# Tuning a nanobody against archaeal ribosomal protein eS24

The starting design is a 112-residue nanobody (VHH) modelled against small ribosomal subunit protein eS24 from a Thermoprotei archaeon. All structures and outcomes here come from a prediction model, not from measurement, and real binding may differ.

Target sequence: MSSPKWTFEITKERENKLIGRKELLVLIKHVGMGTPARYEVRERIAKAFNIPIDLVYVRSLRTEYGKGESIAEVHIYNDPKRALAFEPEHIRIRNLPPEERKKVLEAKRRG

Starting nanobody: EVQLVESGGGLVQAGGSLRLSCVASGITISRSITAWYRQPPGNERDWVATIYRSLTFYADSVKGRFTVSRDNAKNTLYLQMNSLEPEDTATYYCWDNKKEIWGQGTLVTVSS

The two are predicted to dock like this:
Amino acid sequence: MSSPKWTFEITKERENKLIGRKELLVLIKHVGMGTPARYEVRERIAKAFNIPIDLVYVRSLRTEYGKGESIAEVHIYNDPKRALAFEPEHIRIRNLPPEERKKVLEAKRRG
Amino acid sequence: EVQLVESGGGLVQAGGSLRLSCVASGITISRSITAWYRQPPGNERDWVATIYRSLTFYADSVKGRFTVSRDNAKNTLYLQMNSLEPEDTATYYCWDNKKEIWGQGTLVTVSS
């Protein structure tokens, strides 16, 4: 019998008023399953705060060895224009669902 | 057993103010993500505001007019609504992410 659910807990938070974003450390518990994708973490955080997903970016996601836990650094912007201005393009692309990411990368290659 | 109970709704003239309360029991709201939603007549439930610790988030339609807050000693979530407009007419619900539960709602009617 498997348990496919993973859970998360916000362990630290601060507001960067100069940039206009909140910066979170998120502990992800995924015992018995693989590390969730950045996109999945992004969706769960956006849903939990019930905010538009284009405000939320998983900056980094690192797995804690042997524990079924990961730590995510998450940025939540005050508005989408701040996100476009301050979140690097490669991070924004990595936060897309696989099919959207594929489309963006193909479009960039063709110009 | 976990309950959220909203109160403070009523009839108010456009430009007026109301303060809604949501009293929680069976959970500690100071440690959870909690939110206000509203459901206008004949429409879907819309997000209004979220609070978690010191972080607050607002829908664009209510920014500058509504303020979410809480009183941890009373385990109560508040929504201060100022400069009310007829389009703010809705049933207002509080919601808790940790238990994924809703209150029963409180009706706000804003007349012109």
């Amino acid at each position: 019998m498997s348990s496919p659910k993973w859970t998360f807990e916000i362990t630290k938070e601060r507001e960067n008023k100069l940039i206009g974003r909140k910066e979170l450390l998120v502990l992800i518990k995924h015992v018995g399953m693989g590390t969730p994708a950045r996109y999945e973490v992004r969706e769960r955080i956006a849903k939990a705060f019930n905010i538009p997903i284009d405000l939320v970016y998983v900056r980094s996601l690192r797995t804690e060895y042997g524990k079924g836990e990961s730590i995510a650094e998450v940025h939540i912007y005050n508005d989408p224009k701040r996100a476009l201005a301050f979140e690097p393009e490669h991070i924004r692309i990595r936060n897309l669902p696989p099919e959207e990411r594929k489309k963006v990368l193909e479009a960039k290659r063709r110009g | 057993e976990v309950q959220l109970v909203e109160s403070g709704g009523g009839l108010v003239q456009a430009g007026g103010s109301l303060r809604l309360s949501c009293v929680a029991s069976g959970i500690t709201i100071s440690r959870s993500i909690t939110a206000w939603y509203r459901q206008p007549p004949g429409n879907e439930r819309d997000w209004v505001a979220t609070i978690y610790r010191s972080l607050t988030f607002y829908a664009d339609s209510v920014k500058g007019r509504f303020t979410v807050s809480r009183d941890n000693a009373k385990n109560t979530l508040y929504l201060q609504m100022n400069s009310l407009e007829p389009e703010d007419t809705a049933t207002y619900y509080c919601w808790d992410n940790k238990k994924e539960i809703w209150g029963q709602g409180t009706l706000v009617t804003v007349s012109s």

Residues are numbered sequentially along each chain, not by an antibody numbering scheme.

The nanobody lies across the end of a target helix and the neighboring strands. Its I33, in CDR1, rests on the target's helical A48 and F49. From the framework, Y37 hydrogen-bonds to the target's loop residue N50, while W47 lies against N50 and I51.

CDR2 supplies the rest. T50 touches the target's F49 and hydrogen-bonds to its backbone, Y52 meets the target's I10 and F49, and F57 sits among the target's K22, F49, I51 and I76. Along the target's strands, E13 is contacted by the nanobody's R53 and L55, and K22 by L55.

Each candidate is made from the working design, the best so far, and compared with it. Mutations always refer to the nanobody.

## 1. Y52F, L55G and F57L

Mutating CDR2 with Y52F, L55G and F57L gives a candidate that is inferior to the starting design by the score. The model cannot place it reliably, so its new contacts are unknown.

Position 52 loses a hydroxyl, position 55 loses the side chain that lay on the target's E13 and K22, and position 57 loses its ring beside the target's F49. Reduced packing is a plausible cause, but no single mutation can be blamed. The starting design stays.

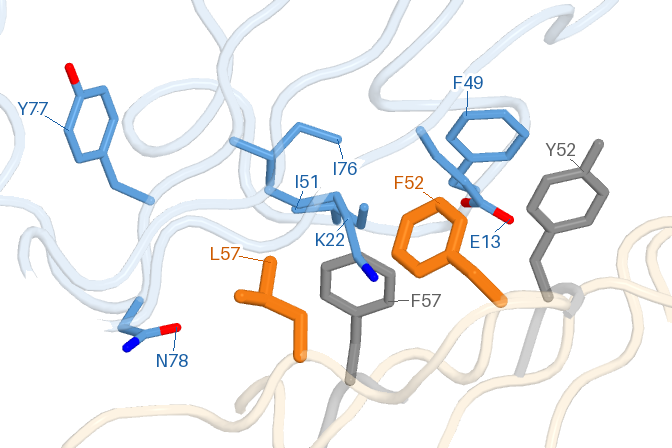
Y52F and F57L near the target's E13, K22, F49, I51 and I76, with old side chains in gray, new ones in orange and target residues in blue. In every panel, a dashed line is a polar contact in that particular model; only those that persist from model to model count as bonds in the text.

## 2. Y52E, L55E and W95K

With Y52E and L55E in CDR2 and W95K in CDR3, the candidate comes out behind in the prediction. No dependable pose emerges.

Glutamate at 52 would bring a charge to the target's nonpolar I10 and F49. At 55 it could pair with the target's K22 but be repelled by E13. W95 has no stable contact with the target, though replacing it might disturb the nanobody itself. These possibilities cannot be separated, and none of the mutations is kept.

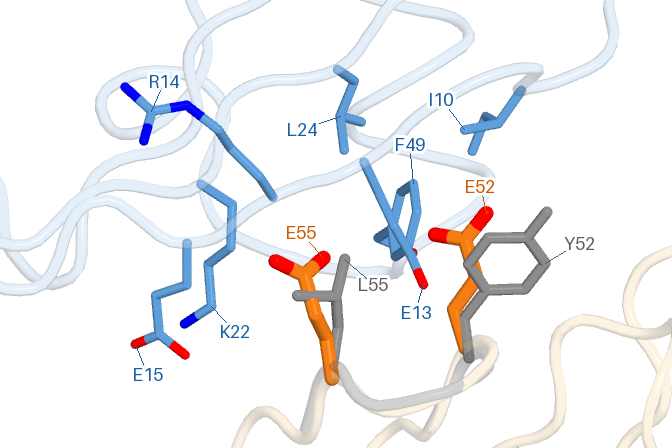
Y52E and L55E, overlaid on the earlier design's pose, near the target's I10, E13, K22 and F49.

## 3. L55P

The single CDR2 mutation L55P makes the nanobody less likely to bind, by the model. Its position on the target becomes uncertain.

Leucine reaches the target's E13 and K22, charged residues whose carbon stems still offer a surface for packing. Proline has less reach and restricts the backbone, so it may shed those contacts or bend the loop. L55 is retained.

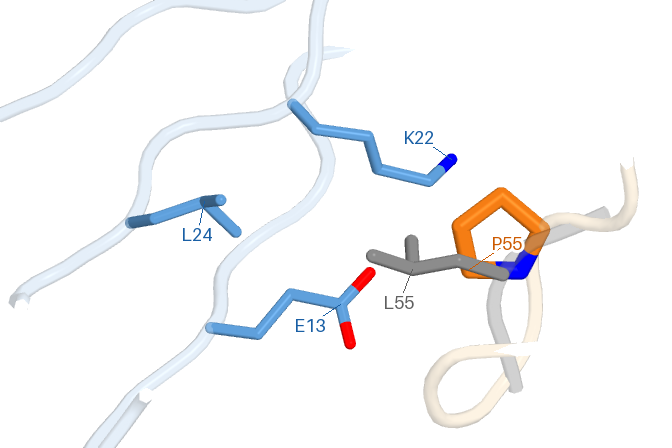
L55P beside the target's E13, K22 and L24.

## 4. R53H, F57L and N97Q

Combining R53H and F57L in CDR2 with N97Q in CDR3 is inferior by the score. The model settles on no clear arrangement.

Originally R53 lies against the target's E13, F57 meets a largely hydrophobic patch, and N97 only grazes the target's A48. Histidine is shorter than arginine and mostly neutral, while leucine covers less surface than phenylalanine. F57L has now appeared in two discarded candidates, which is suggestive, but it has company in both.

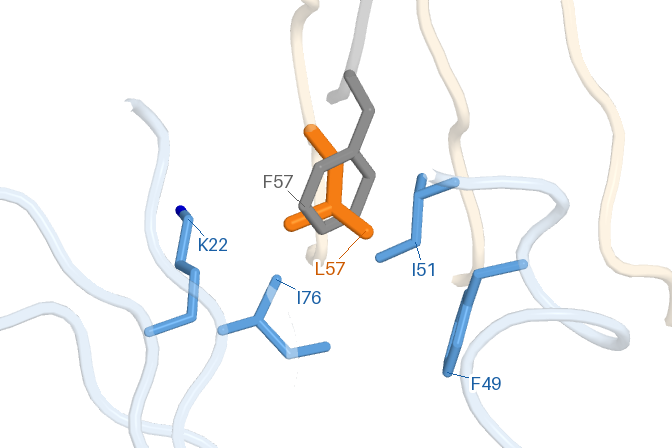
F57L among the target's K22, F49, I51 and I76.

## 5. F57G

On its own, F57G comes out behind in the prediction. The complex has no trustworthy pose.

Glycine removes the whole ring that lay against the target's K22, F49, I51 and I76, and it makes CDR2 more flexible. Together with the leucine candidates, this suggests that the patch needs a large hydrophobic side chain. The working design is still the starting one.

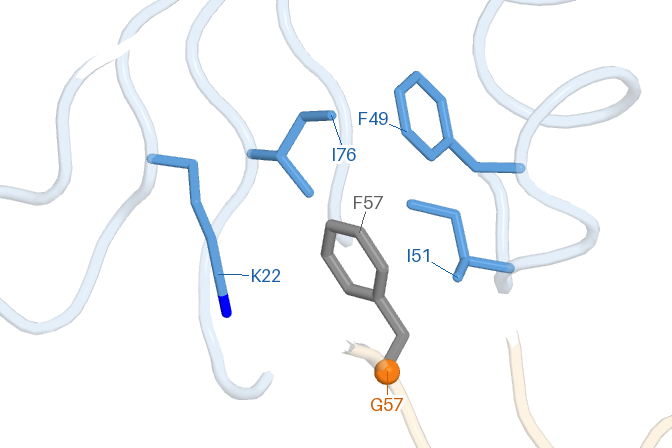
F57G, superimposed on the earlier design's pose, with the target's K22, F49, I51 and I76.

## 6. Y52F

Y52F, now made alone, is superior by the score. Phenylalanine lies against the target's I10 and F49 just as tyrosine did, so the contacts do not explain the gain.

One reading is that a plain ring suits these nonpolar neighbors, since a hydroxyl is costly to shield from water without a partner. The result also points to the other mutations as the likelier trouble in candidate 1. F52 enters the working design.

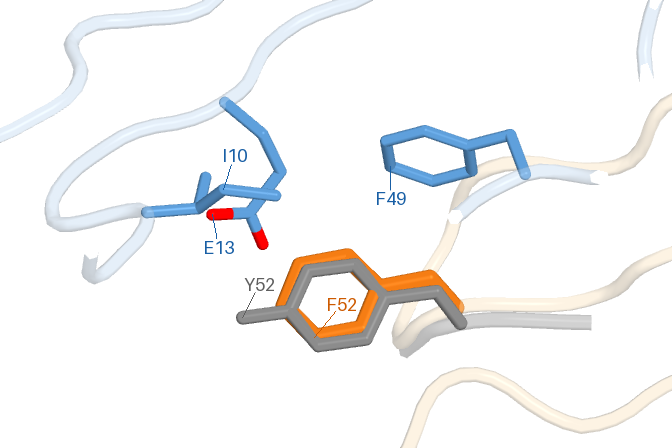
Y52F next to the target's I10, E13 and F49.

## 7. I33Y

The CDR1 mutation I33Y leaves the nanobody far less likely to bind, by the model. It can no longer be positioned with confidence.

Isoleucine fits against the target's A48 and F49 at the end of the helix. Tyrosine is longer, with a rigid ring and a polar tip, and probably cannot fit without pushing the proteins apart. I33 stays.

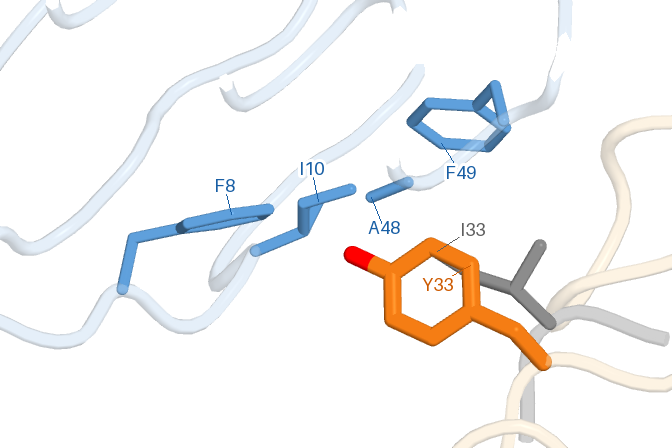
I33Y near the target's F8, I10, A48 and F49.

## 8. T34L, L55F and K99N

A candidate carrying T34L in CDR1, L55F in CDR2 and K99N in CDR3 comes out ahead in the prediction.

F55 keeps leucine's contacts with the target's E13 and K22 and extends to L24, as a broad ring lying across a strand surface might. Positions 34 and 99 make no lasting contact before or after. Elsewhere, I33 reaches the target's F8, F52 meets the target's E13, and T50 gains a hydrogen bond to the target's N50.

L55F is the most visible change, but this comparison cannot divide the credit. All three mutations are carried forward.

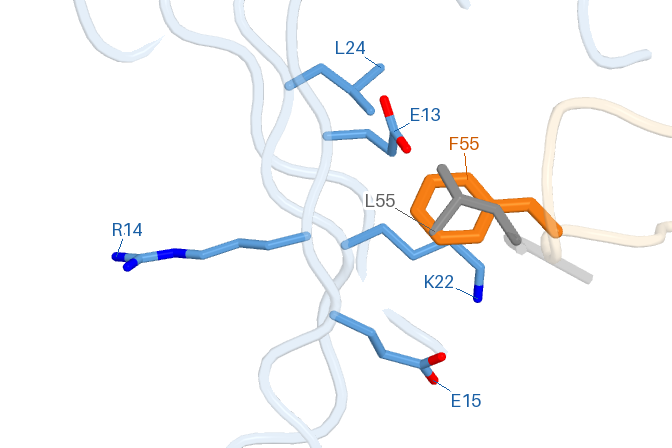
L55F beside the target's E13, R14, E15, K22 and L24.

## 9. T50Y

By the score, T50Y in CDR2 is greatly inferior to the working design. The model finds no convincing placement for it.

The small threonine touches the target's F49 and, in the working design, hydrogen-bonds to the target's N50. Tyrosine also has a hydroxyl, but holds it much farther out on a bulky ring. It likely crowds the center of the interface and forfeits the close polar contact. T50 is kept.

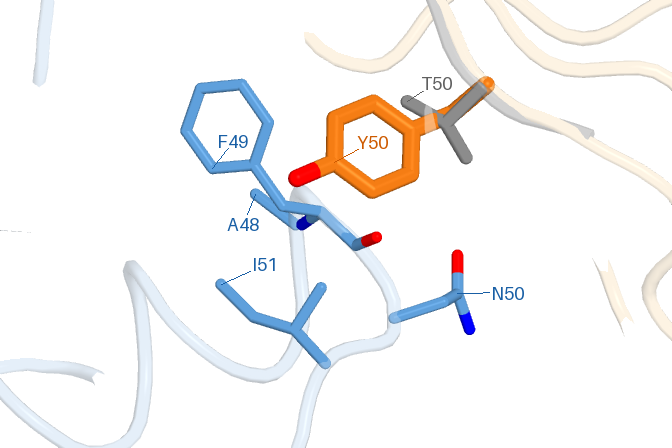
T50Y, laid onto the earlier design's pose, by the target's A48, F49, N50 and I51.

## 10. N97E

N97E, in CDR3, makes the nanobody more likely to bind, by the model.

Asparagine rests on the target's A48, and the longer glutamate touches both A48 and F8. Meanwhile T50 loses its hydrogen bond to the target's N50. The extra reach may help, and the target's nearby R44 could favor a negative charge, although no salt bridge is seen. E97 joins the working design.

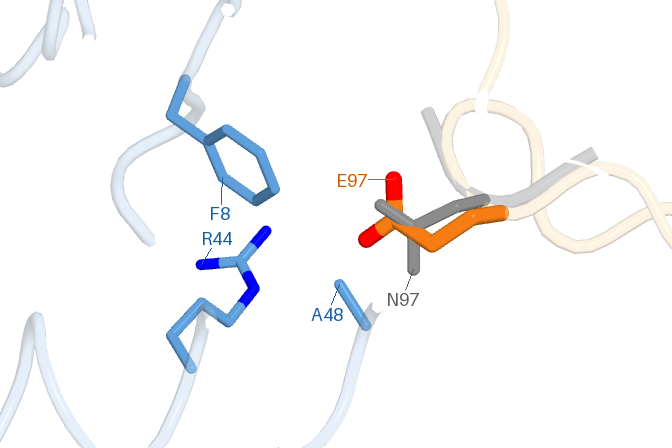
N97E near the target's F8, R44 and A48.

## 11. F55L

Restoring leucine with F55L puts the candidate behind in the prediction.

In the current working design, F55 spans the target's E13, R14, K22 and L24, whereas leucine reaches only E13 and K22. I33 also loses the target's F8, and F57 regaining the target's I76 does not make up the difference.

This reversal isolates position 55. It supports the idea that the ring's wider coverage contributed to candidate 8, and F55 remains.

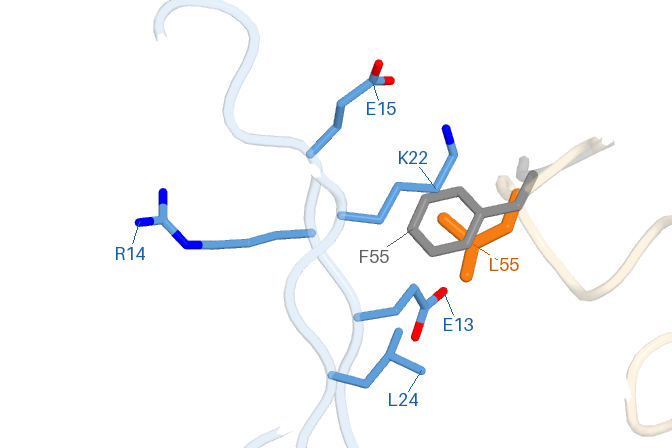
F55L with the target's E13, R14, E15, K22 and L24.

## 12. S30D

The candidate with S30D in CDR1 is superior by the score.

Neither serine nor aspartate makes a steady contact with the target. The difference appears next door, where the nanobody's R31 now hydrogen-bonds to the backbone of the target's I10 and forms a salt bridge with the target's E13. Aspartate may favor a loop shape that presents the arginine to the strand. D30 is adopted.

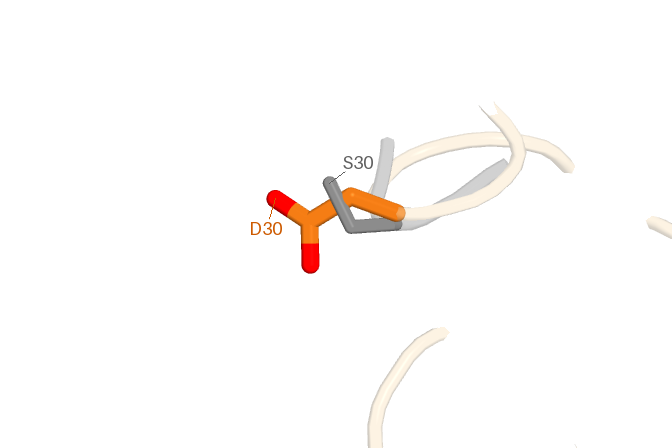
S30D, with no target residue close enough to be drawn.

## 13. R31L

With R31L in CDR1, the model rates the nanobody less likely to bind.

Leucine can neither donate a side-chain hydrogen bond to the backbone of the target's I10 nor pair with the target's E13, and it finds no stable contact instead. This fits the inference that S30D helps through its neighbor. The working design keeps R31.

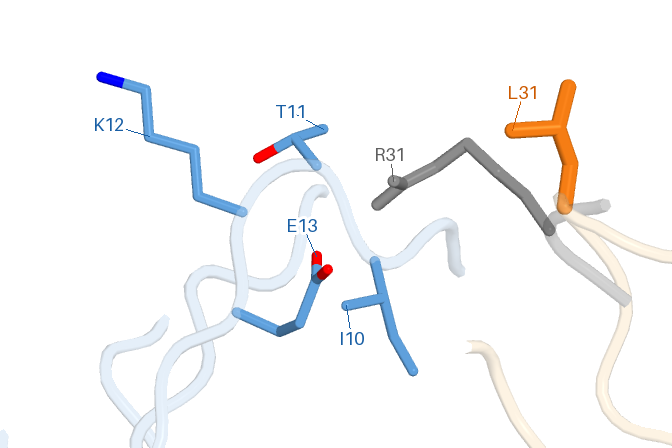
R31L near the target's I10, T11, K12 and E13.

## 14. F52H

F52H comes out far behind in the prediction. The model offers no reliable pose.

Phenylalanine at this CDR2 position lies against the target's I10, E13 and F49. Histidine keeps a flat ring, but a smaller one whose nitrogens need polar partners. The preference for phenylalanine over both tyrosine and histidine suggests that the site wants a nonpolar ring, a reading the glutamate candidate also fits. F52 stays.

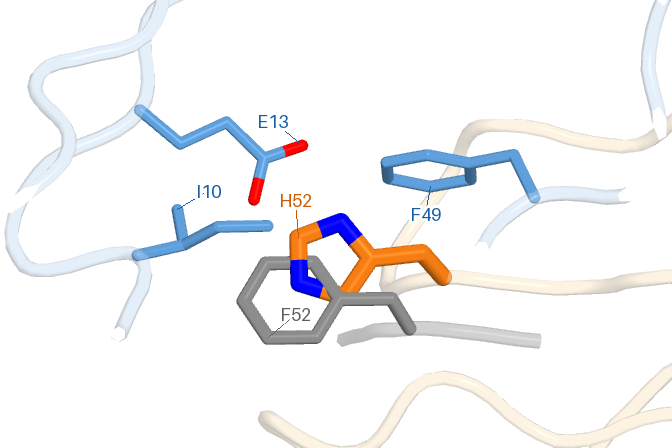
F52H beside the target's I10, E13 and F49.

## 15. R53F

Introducing R53F in CDR2 gives a candidate that is inferior by the score.

In the working design, R53 both lies against the target's E13 and forms a salt bridge with it. Phenylalanine preserves the packing but cannot pair with the charge, which probably explains the drop. A ring that suits positions 52 and 55 is no substitute for arginine here, so R53 is retained.

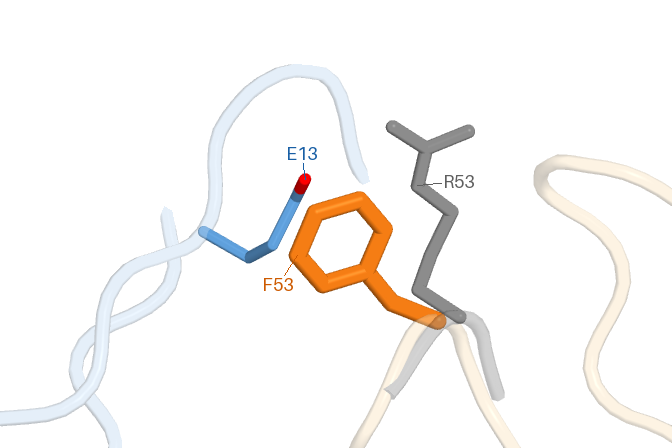
R53F next to the target's E13.

## 16. E100I

E100I, in CDR3, comes out about level in the prediction.

Glutamate has no persistent contact with the target, and isoleucine merely brushes the target's P4, near the start of the chain. So light a touch outside the main site appears to add little. The working design is unchanged.

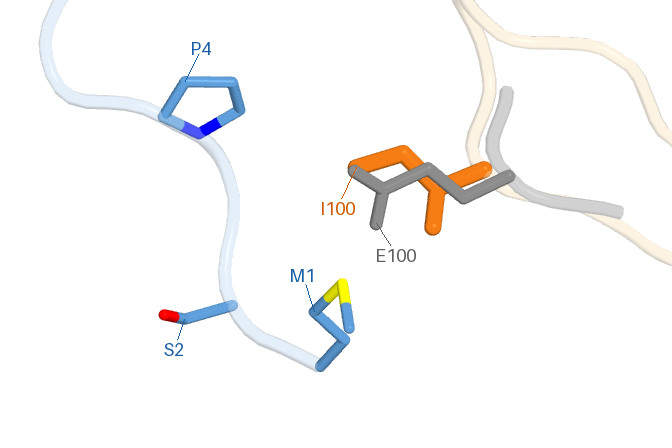
E100I near the target's M1, S2 and P4.

## 17. E100S

E100S leaves the nanobody about as likely to bind as before, by the model.

Serine, like glutamate, stays clear of any regular contact with the target. Acidic, hydrophobic and small polar side chains all fare similarly, suggesting that position 100 matters little to this interface. E100 remains.

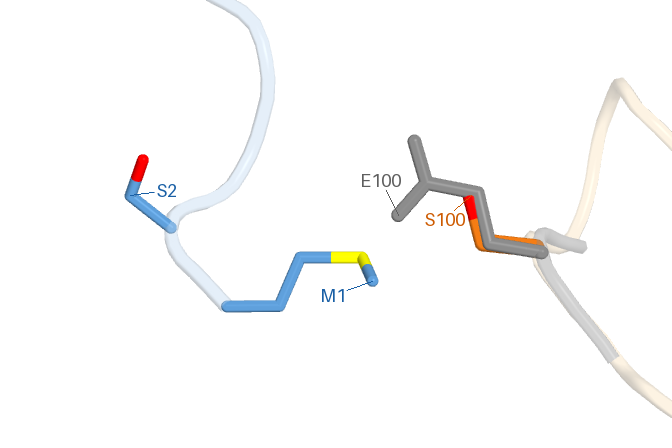
E100S near the target's M1 and S2.

## What this target wants from a binder

The best design is candidate 12, carrying S30D, T34L, Y52F, L55F, N97E and K99N. It comes out far ahead of the starting design in the prediction, and its interface is modelled with confidence.

Final nanobody: EVQLVESGGGLVQAGGSLRLSCVASGITIDRSILAWYRQPPGNERDWVATIFRSFTFYADSVKGRFTVSRDNAKNTLYLQMNSLEPEDTATYYCWDEKNEIWGQGTLVTVSS

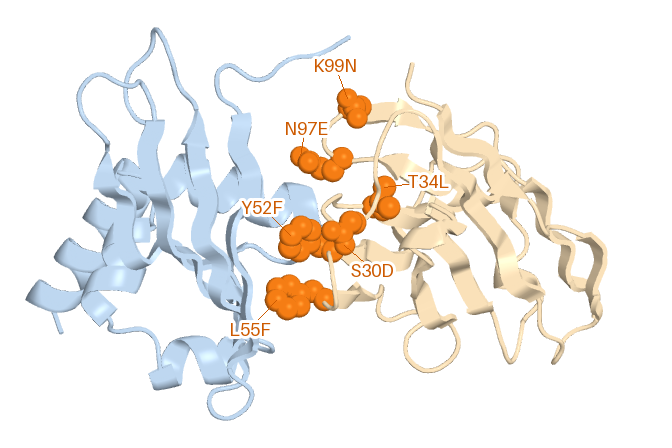
The whole final complex, with the target in pale blue, the nanobody in pale orange and side chains that differ from the start as orange spheres.

The predictions favor a closely fitted hydrophobic center around the target's F49. The nanobody's compact I33 covers the target's F8, A48 and F49, and its small T50 hydrogen-bonds to the F49 backbone. Phenylalanine is favored at 52 against the target's I10 and F49, at 55 across the strand surface toward L24, and at 57 against K22, F49 and I51.

At the rim, the predictions favor arginines at 31 and 53, both paired with the target's E13, with D30 apparently supporting R31. Glutamate is preferred to asparagine at 97, although only its contact with the target's A48 persists in the final model. Framework residues Y37 and W47 hold the target's N50 but were never varied. L34 and N99 were never tested alone, and position 100 appears tolerant.

The changes to avoid, by the model, are tyrosine at 33 or 50, a polar ring at 52, a smaller side chain at 55 or 57, and the loss of either positive charge facing the target's E13.